How does a small helical protein hold on to a surface where lysines and an arginine surround a patch of rings and nonpolar side chains? Covering such a patch can be favorable, but charged groups are costly to pull away from water unless they find suitable partners. This site on bacterial dihydrofolate reductase poses that problem for a 71-residue minibinder.

The target sequence is MIRSMIAAMGKNRVIGQNNQMMWHLPLEYKYFKETTMGHCLIMGRKNYEAQGRLLPGRTNIIVTRKKDFEVDGAIIVHSIEEGLEVARGHQETEVFIIGGGEIYRQSLDLVDRIYLTEVDFEQEGDVYFPNFDESLFEKKELMHQGVSEKNKLAWTAYLYKRI

The binder starts as GLVEYLKTFTVDELIVEVEYYVDIEHNNEDIQLKAQFVTKAFIKKANGEDKKKLKALLSQVEETIAAIRSQ

This is the structural model for those sequences.
Amino acid sequence: MIRSMIAAMGKNRVIGQNNQMMWHLPLEYKYFKETTMGHCLIMGRKNYEAQGRLLPGRTNIIVTRKKDFEVDGAIIVHSIEEGLEVARGHQETEVFIIGGGEIYRQSLDLVDRIYLTEVDFEQEGDVYFPNFDESLFEKKELMHQGVSEKNKLAWTAYLYKRI
Amino acid sequence: GLVEYLKTFTVDELIVEVEYYVDIEHNNEDIQLKAQFVTKAFIKKANGEDKKKLKALLSQVEETIAAIRSQ
């Protein structure tokens, strides 16, 4: 089973502020949705609560320390490793860790791949994508979208594969 | 405004934008009602595969509106 992270960050590595996305990029969201569709997703409880719903067509696995937390249609786990074991039990081929910042940080040493979109955006937030040693990975550009009337910020989706 | 802006879109661009509204702005009734109006207008002009896609999109928007109103 391939273990992957997927995130979008600004030039300063910002990924959010006040549990909200800091940009409107429907084509980048479409890329995320298509990349993850049909797969298991591992997310933190706060990330789920900010989303406000389950992500359709994907198996939603929520990581929390709360013992009595339940969401109808989601799988609740108490560690990232437990979430990975659940994904293996679903015969998953590639599981995606979708955040937030603490979950990304804990997962860096566990993943085979990092899908990382860099957005031409540089404002301060309260959640950031963790720094990592890029020399441990091969970097490949998957997609780029320039500025247009309907895409206000340029972005590039990269794939980092652990060597 | 948003309706006039959305009317400048191609079918494929509209689907991308409105799916974003359905998934991300799912609690914003005003945006969903505007998306519903524009999607209906596109359906009237569409044929073939485009019309099928837009009808599926409209169904998602209407389900989202119904979910908001049942709260």

Nothing here has been measured in a laboratory: structures and binding effects alike are computed. Each variant is compared with the parent, the best design so far, and its mutations are carried forward only where stated. Mutations are always in the binder, and target residues are identified as such.

What happens with A41E, in the third helix? Predicted binding is about the same. Neither alanine nor glutamate makes steady contact with the target, so the added negative charge appears to have nothing to act on.

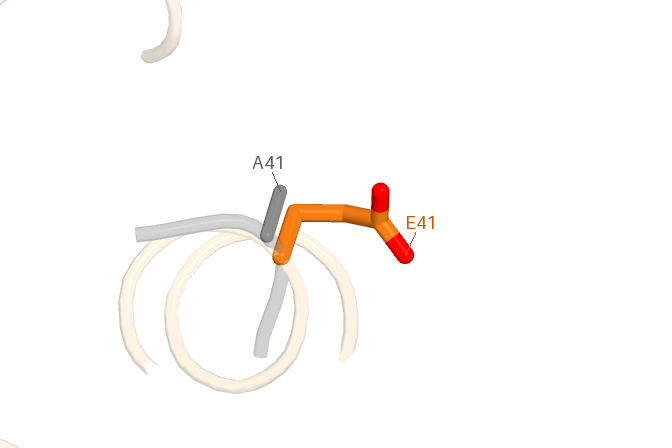
A41E is shown with the old side chain gray and the new one orange; target residues, blue in close-ups, are too distant to be drawn here. Each close-up shows one of several predicted models, with close polar atoms joined by dashes; a bond that most other predictions lack is treated as absent in the text.

What does E13D do in the second helix? It leaves the prediction essentially unchanged. Glutamate lies against target K150 and forms a salt bridge with it, whereas the shorter aspartate keeps the contact without the bridge. A negative charge nearby may be enough, even without close pairing.

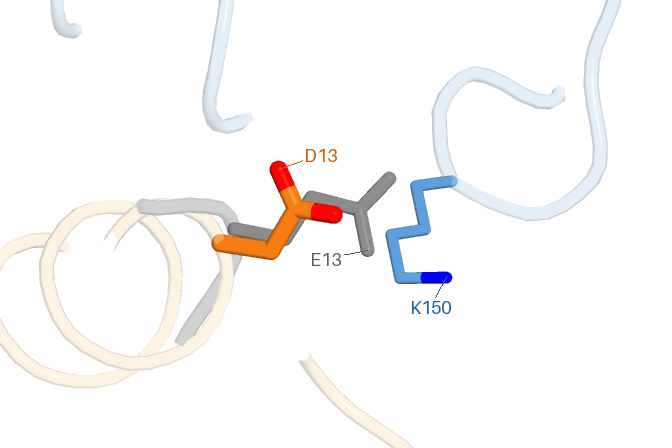
E13D is shown beside target K150.

How does I24V, at the end of the second helix, fare? It is predicted to bind better and becomes the parent. Both side chains rest against target Y29, and valine, one carbon smaller, may fit beside the ring more easily. The contacts do not establish this, and binder D23 even loses its hydrogen bond to that tyrosine.

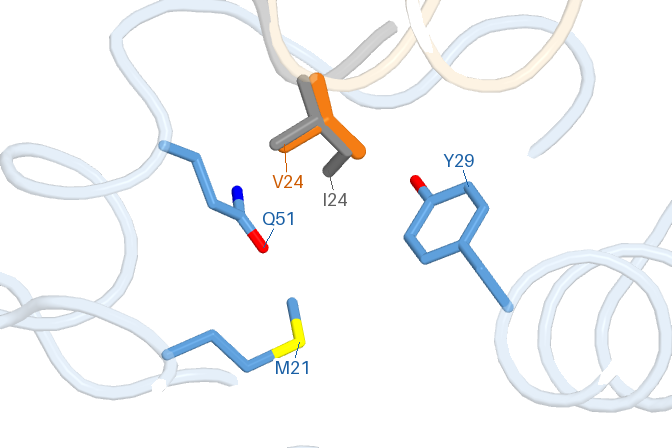
I24V appears with target M21, Y29 and Q51.

What comes of F9L/V24W? The result is a large predicted loss. In the parent, F9 in the loop after the first helix touches target K150, and V24 touches target Y29. The variant cannot be placed reliably on the target, so its contacts are unknown. Tryptophan may be too bulky for the valine's place, but either mutation could be responsible.

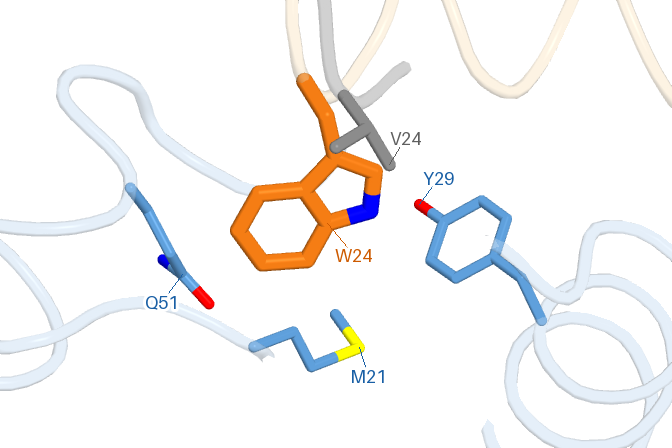
V24W is drawn with target M21, Y29 and Q51.

And E17R, in the middle of the second helix? This variant is predicted to bind far worse. Glutamate touches target H24 and hydrogen bonds to it. Arginine instead meets target P26 and bonds to the backbone of target K150. Binder Y20 picks up a hydrogen bond to target H24, while binder V16 loses contact with target L27. The new bonds apparently cannot make up for placing a long, positive side chain near a lysine.

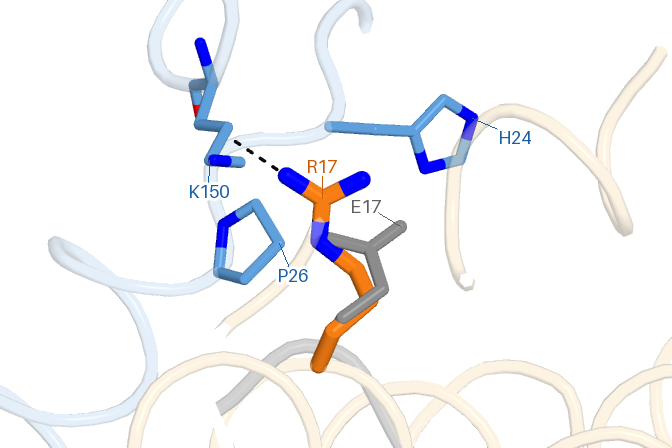
E17R is shown among target H24, P26 and K150.

What follows from E19D/E25L? The pair brings a predicted gain and joins I24V in the parent. Neither glutamate has a steady partner on the target, but D19, in the second helix, forms a salt bridge with target K33. Binder L25, in the following loop, makes no lasting contact. Elsewhere, binder Y5 settles against target K150, and D23 regains its hydrogen bond to target Y29. The shorter acid may present its charge better to K33, although neither mutation is tested alone.

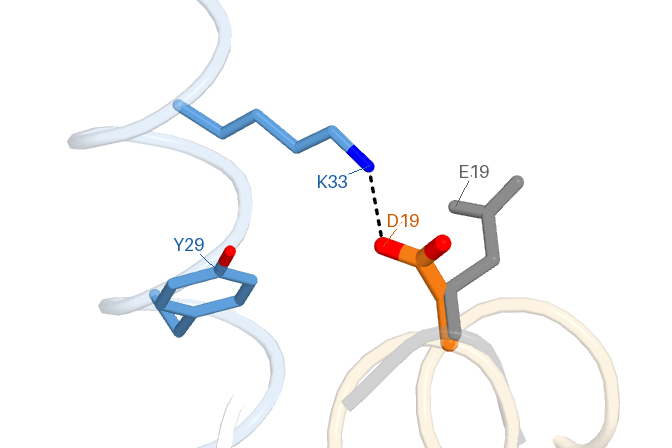
E19D appears beside target Y29 and K33.

How does the loop after the second helix respond to H26E? The variant is predicted to bind worse. Histidine hydrogen bonds to the backbone of target Q51 and lies along target G52 and R53; glutamate retains only the R53 contact. An acid beside an arginine looks attractive, yet no salt bridge forms. The histidine's shape and hydrogen bonding probably suit this spot better.

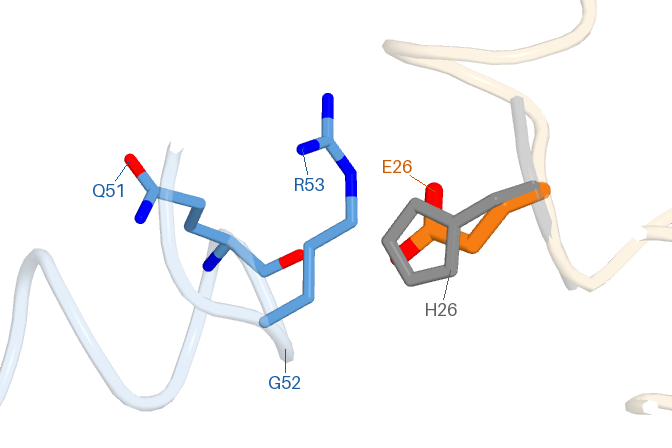
H26E is drawn with target Q51, G52 and R53.

What is the effect of D23N, late in the second helix? It gives a predicted loss. Aspartate forms salt bridges with target K33 and R53 and a hydrogen bond with target Y29. Asparagine, similar in size but neutral, merely touches Y29, which suggests that charge matters here. Binder Y20 gains contact with target L25. In the first helix, Y5 trades target K150 for a hydrogen bond to the backbone of target E149, and the backbone of T8 loses its bond to K150.

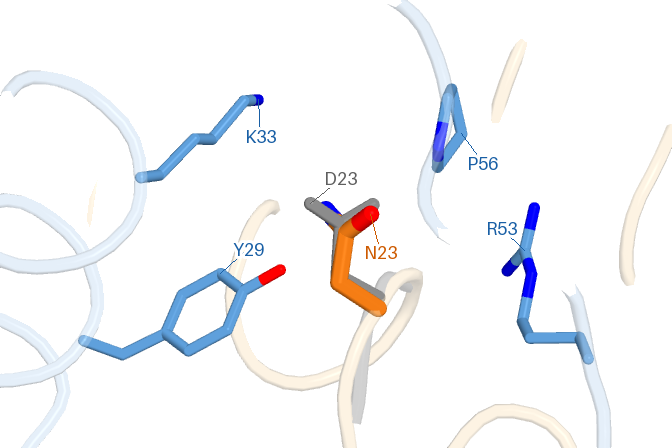
D23N is shown with target Y29, K33, R53 and P56.

Where does Y21A leave the design? It is predicted to bind worse than the parent. This second-helix tyrosine leans on target H24, while alanine has no steady contact. Binder Y5 gains a backbone partner in target E149, and E17 now touches target P26, but these seem not to compensate for the missing ring.

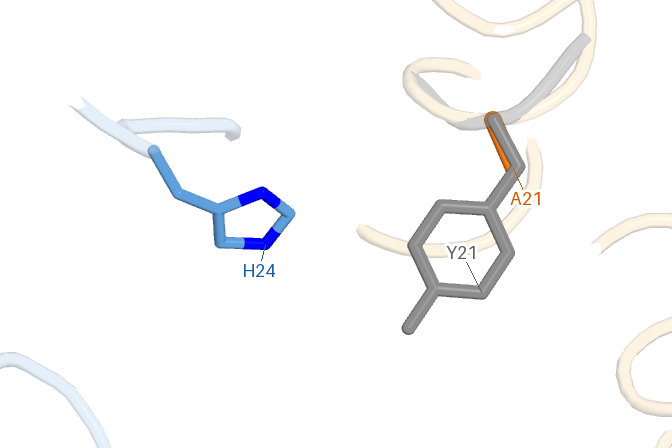
Y21A appears next to target H24.

What about E13K? A large predicted loss follows. Lysine still touches target K150 but gives up the salt bridge to it, pairing instead with target E149 and hydrogen bonding to that residue's backbone. Binder Y5 and T8 both lose their hold on K150. Since aspartate is tolerated here without a bridge, the likelier problem is the positive charge beside the target's lysine.

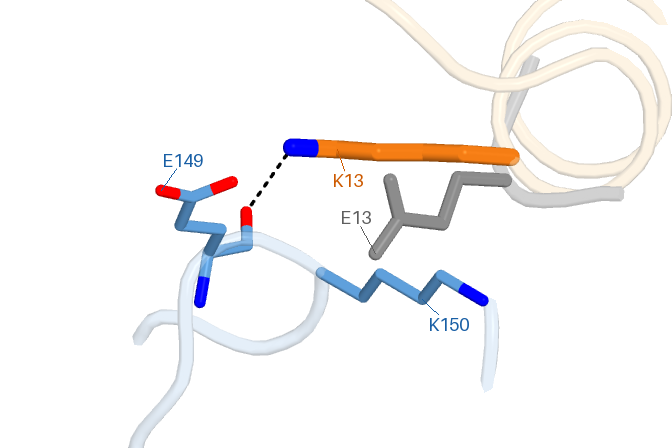
E13K is drawn with target E149 and K150.

What does Y20F do at the center of the interface? Predicted binding holds steady, and the parent keeps its tyrosine. Phenylalanine covers the same target residues, H24, P26 and Y29. The ring therefore seems to do the work at this second-helix position, with little help from the hydroxyl.

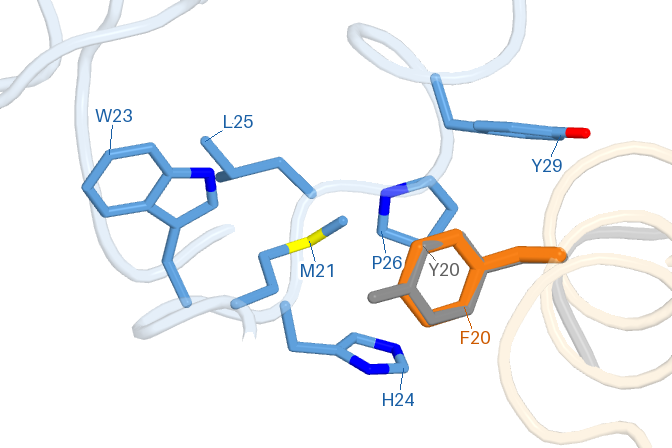
Y20F is shown with nearby target residues, including H24, P26 and Y29.

How does Y20W/D23E compare with the parent? It is predicted to bind worse. Tryptophan keeps the tyrosine's contacts and extends to target M21, W23 and L25. Glutamate preserves the salt bridges to target K33 and R53 but loses the hydrogen bond to target Y29, and binder Y5 and T8 let go of target K150. The larger side chains may shift the binder's seating, though their effects cannot be separated. Touching more of the target does not guarantee a predicted gain.

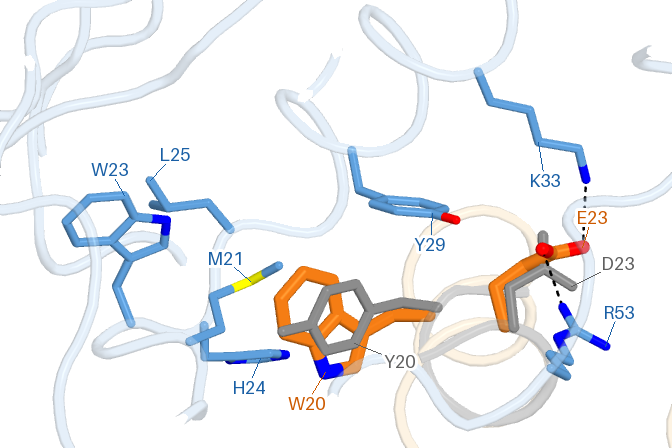
Y20W/D23E appears with target M21, W23, H24, L25, Y29, K33 and R53.

What happens when the second helix takes V16F? The predicted loss is large. Valine nestles against target P26, L27 and K30, whereas the phenylalanine variant has no dependable bound arrangement to inspect. A plausible reading is that this space accommodates a compact nonpolar group but not an aromatic ring.

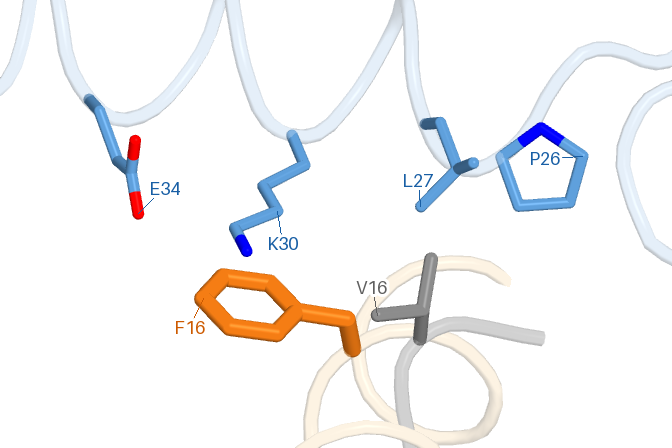
V16F is drawn with target P26, L27, K30 and E34.

How does Y20A/V22I turn out? It is predicted to bind far worse. Alanine reaches only target P26, giving up the ring's contacts with target H24 and Y29. V22 just grazes target R53, and I22 hydrogen bonds to it through its backbone. Binder D23 loses its bond to target Y29, Y5 moves from target K150 to E149, and E17 gains packing against target H24. Losing the central ring is the likelier cause, but V22I may contribute.

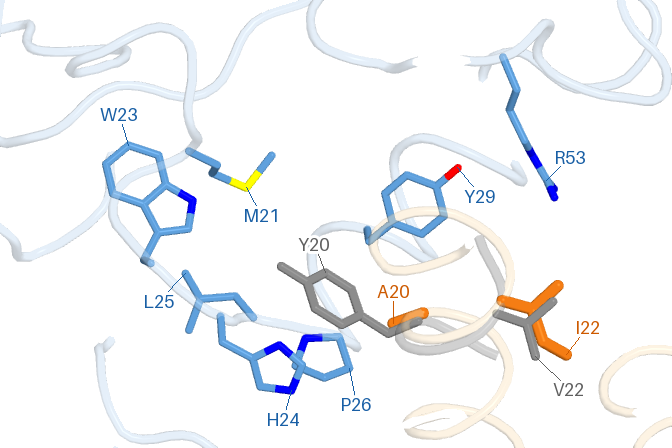
Y20A/V22I is shown with target residues including H24, P26, Y29 and R53.

What does F9R bring? It brings a large predicted loss. Both loop side chains lie against target K150, but arginine puts a positive charge close to the lysine's own, and binder Y5 and T8 lose their contacts with it. Repulsion is a reasonable explanation, in keeping with E13K. An aromatic face, by contrast, can sit comfortably against a lysine.

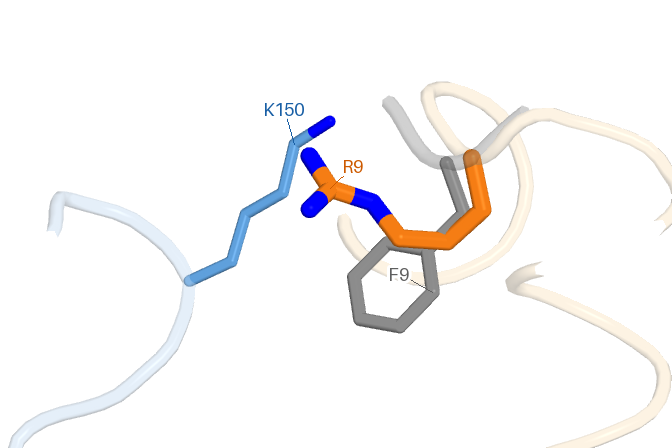
F9R appears beside target K150.

And Y20L/V24L? This pair is predicted to bind much worse. L20 still meets target H24, P26 and Y29, and L24 still meets Y29, so the local contacts do not explain the drop. Farther away, binder Y5 and T8 detach from target K150. Leucine may be a poor substitute for a flat ring at 20, too large at 24, or both.

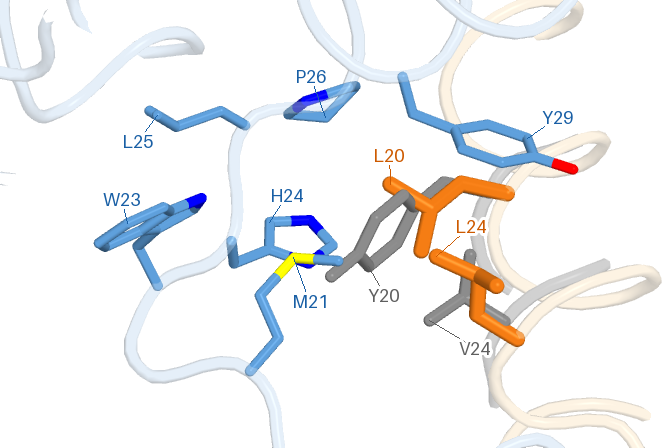
Y20L/V24L is drawn with target M21, W23, H24, L25, P26 and Y29.

What results from combining E17R/Y20F? The outcome is a predicted loss. Arginine again exchanges the hydrogen bond to target H24 for contact with target P26 and a bond to the backbone of target K150, while phenylalanine preserves the tyrosine's contacts. Binder Y5 bonds to the backbone of target E149, and binder L25 reaches target H24. The single mutations point to E17R as the cause, although it was tested alone in an earlier parent.

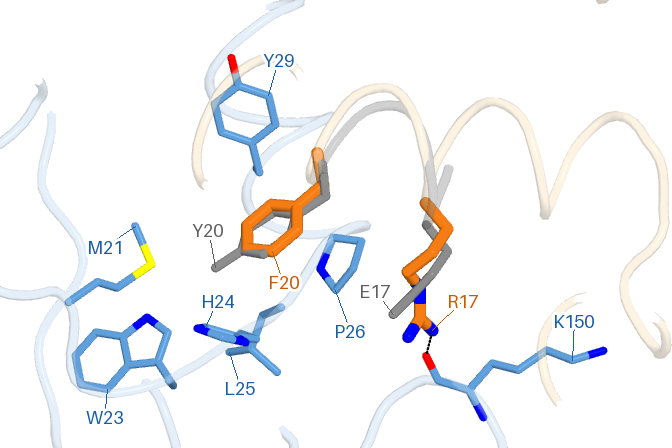
E17R/Y20F is shown with target residues including H24, P26, Y29 and K150.

What does K7N do in the first helix? It makes no appreciable difference to predicted binding, so the parent stands. Neither lysine nor asparagine steadily touches the target, which probably explains why removing this positive charge matters little.

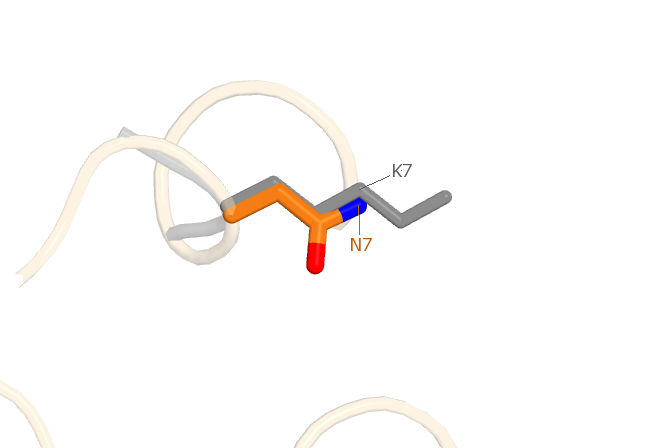
K7N is shown with no target residue near enough to draw.

Which design comes out best overall? It carries E19D/I24V/E25L and is predicted to bind far better than the starting design, with a confidently modelled interface.

Its sequence is GLVEYLKTFTVDELIVEVDYYVDVLHNNEDIQLKAQFVTKAFIKKANGEDKKKLKALLSQVEETIAAIRSQ

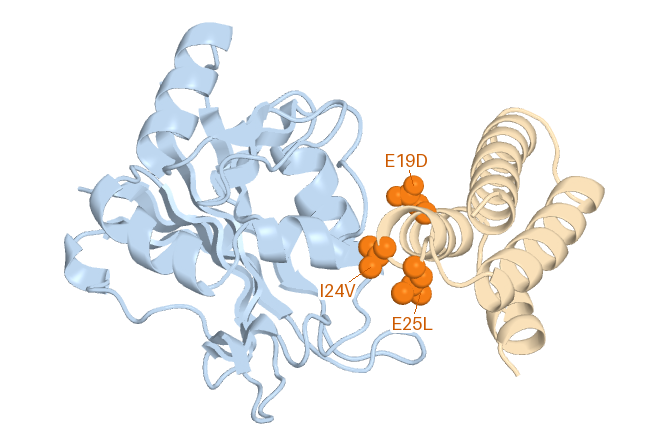
The final complex has the target in pale blue and the binder in pale orange, with the side chains changed by E19D/I24V/E25L as orange spheres.

What, then, does this target want from a binder? The predictions favor a second helix that fits closely over target H24, P26, L27 and Y29. That means a compact nonpolar side chain such as valine at binder positions 16 and 24, tyrosine or phenylalanine at 20, and the ring of Y21 against target H24.

Around that center, they favor well-placed acids: glutamate or aspartate at 13 near target K150, E17 bonded to target H24, and D23 between target K33 and R53. D19 also pairs with target K33, though its predicted gain is shared with E25L. On the flanks, binder Y5, F9 and the backbone of T8 gather around target K150, while binder H26 lies along target Q51 to R53.

The changes to avoid are positive charge at 9, 13 or 17, a bulky ring at 16, alanine at 21, a neutral amide at 23 and glutamate at 26. Larger side chains at 24, and alanine, leucine or tryptophan at 20, also accompany predicted losses, although that evidence comes only from paired mutations.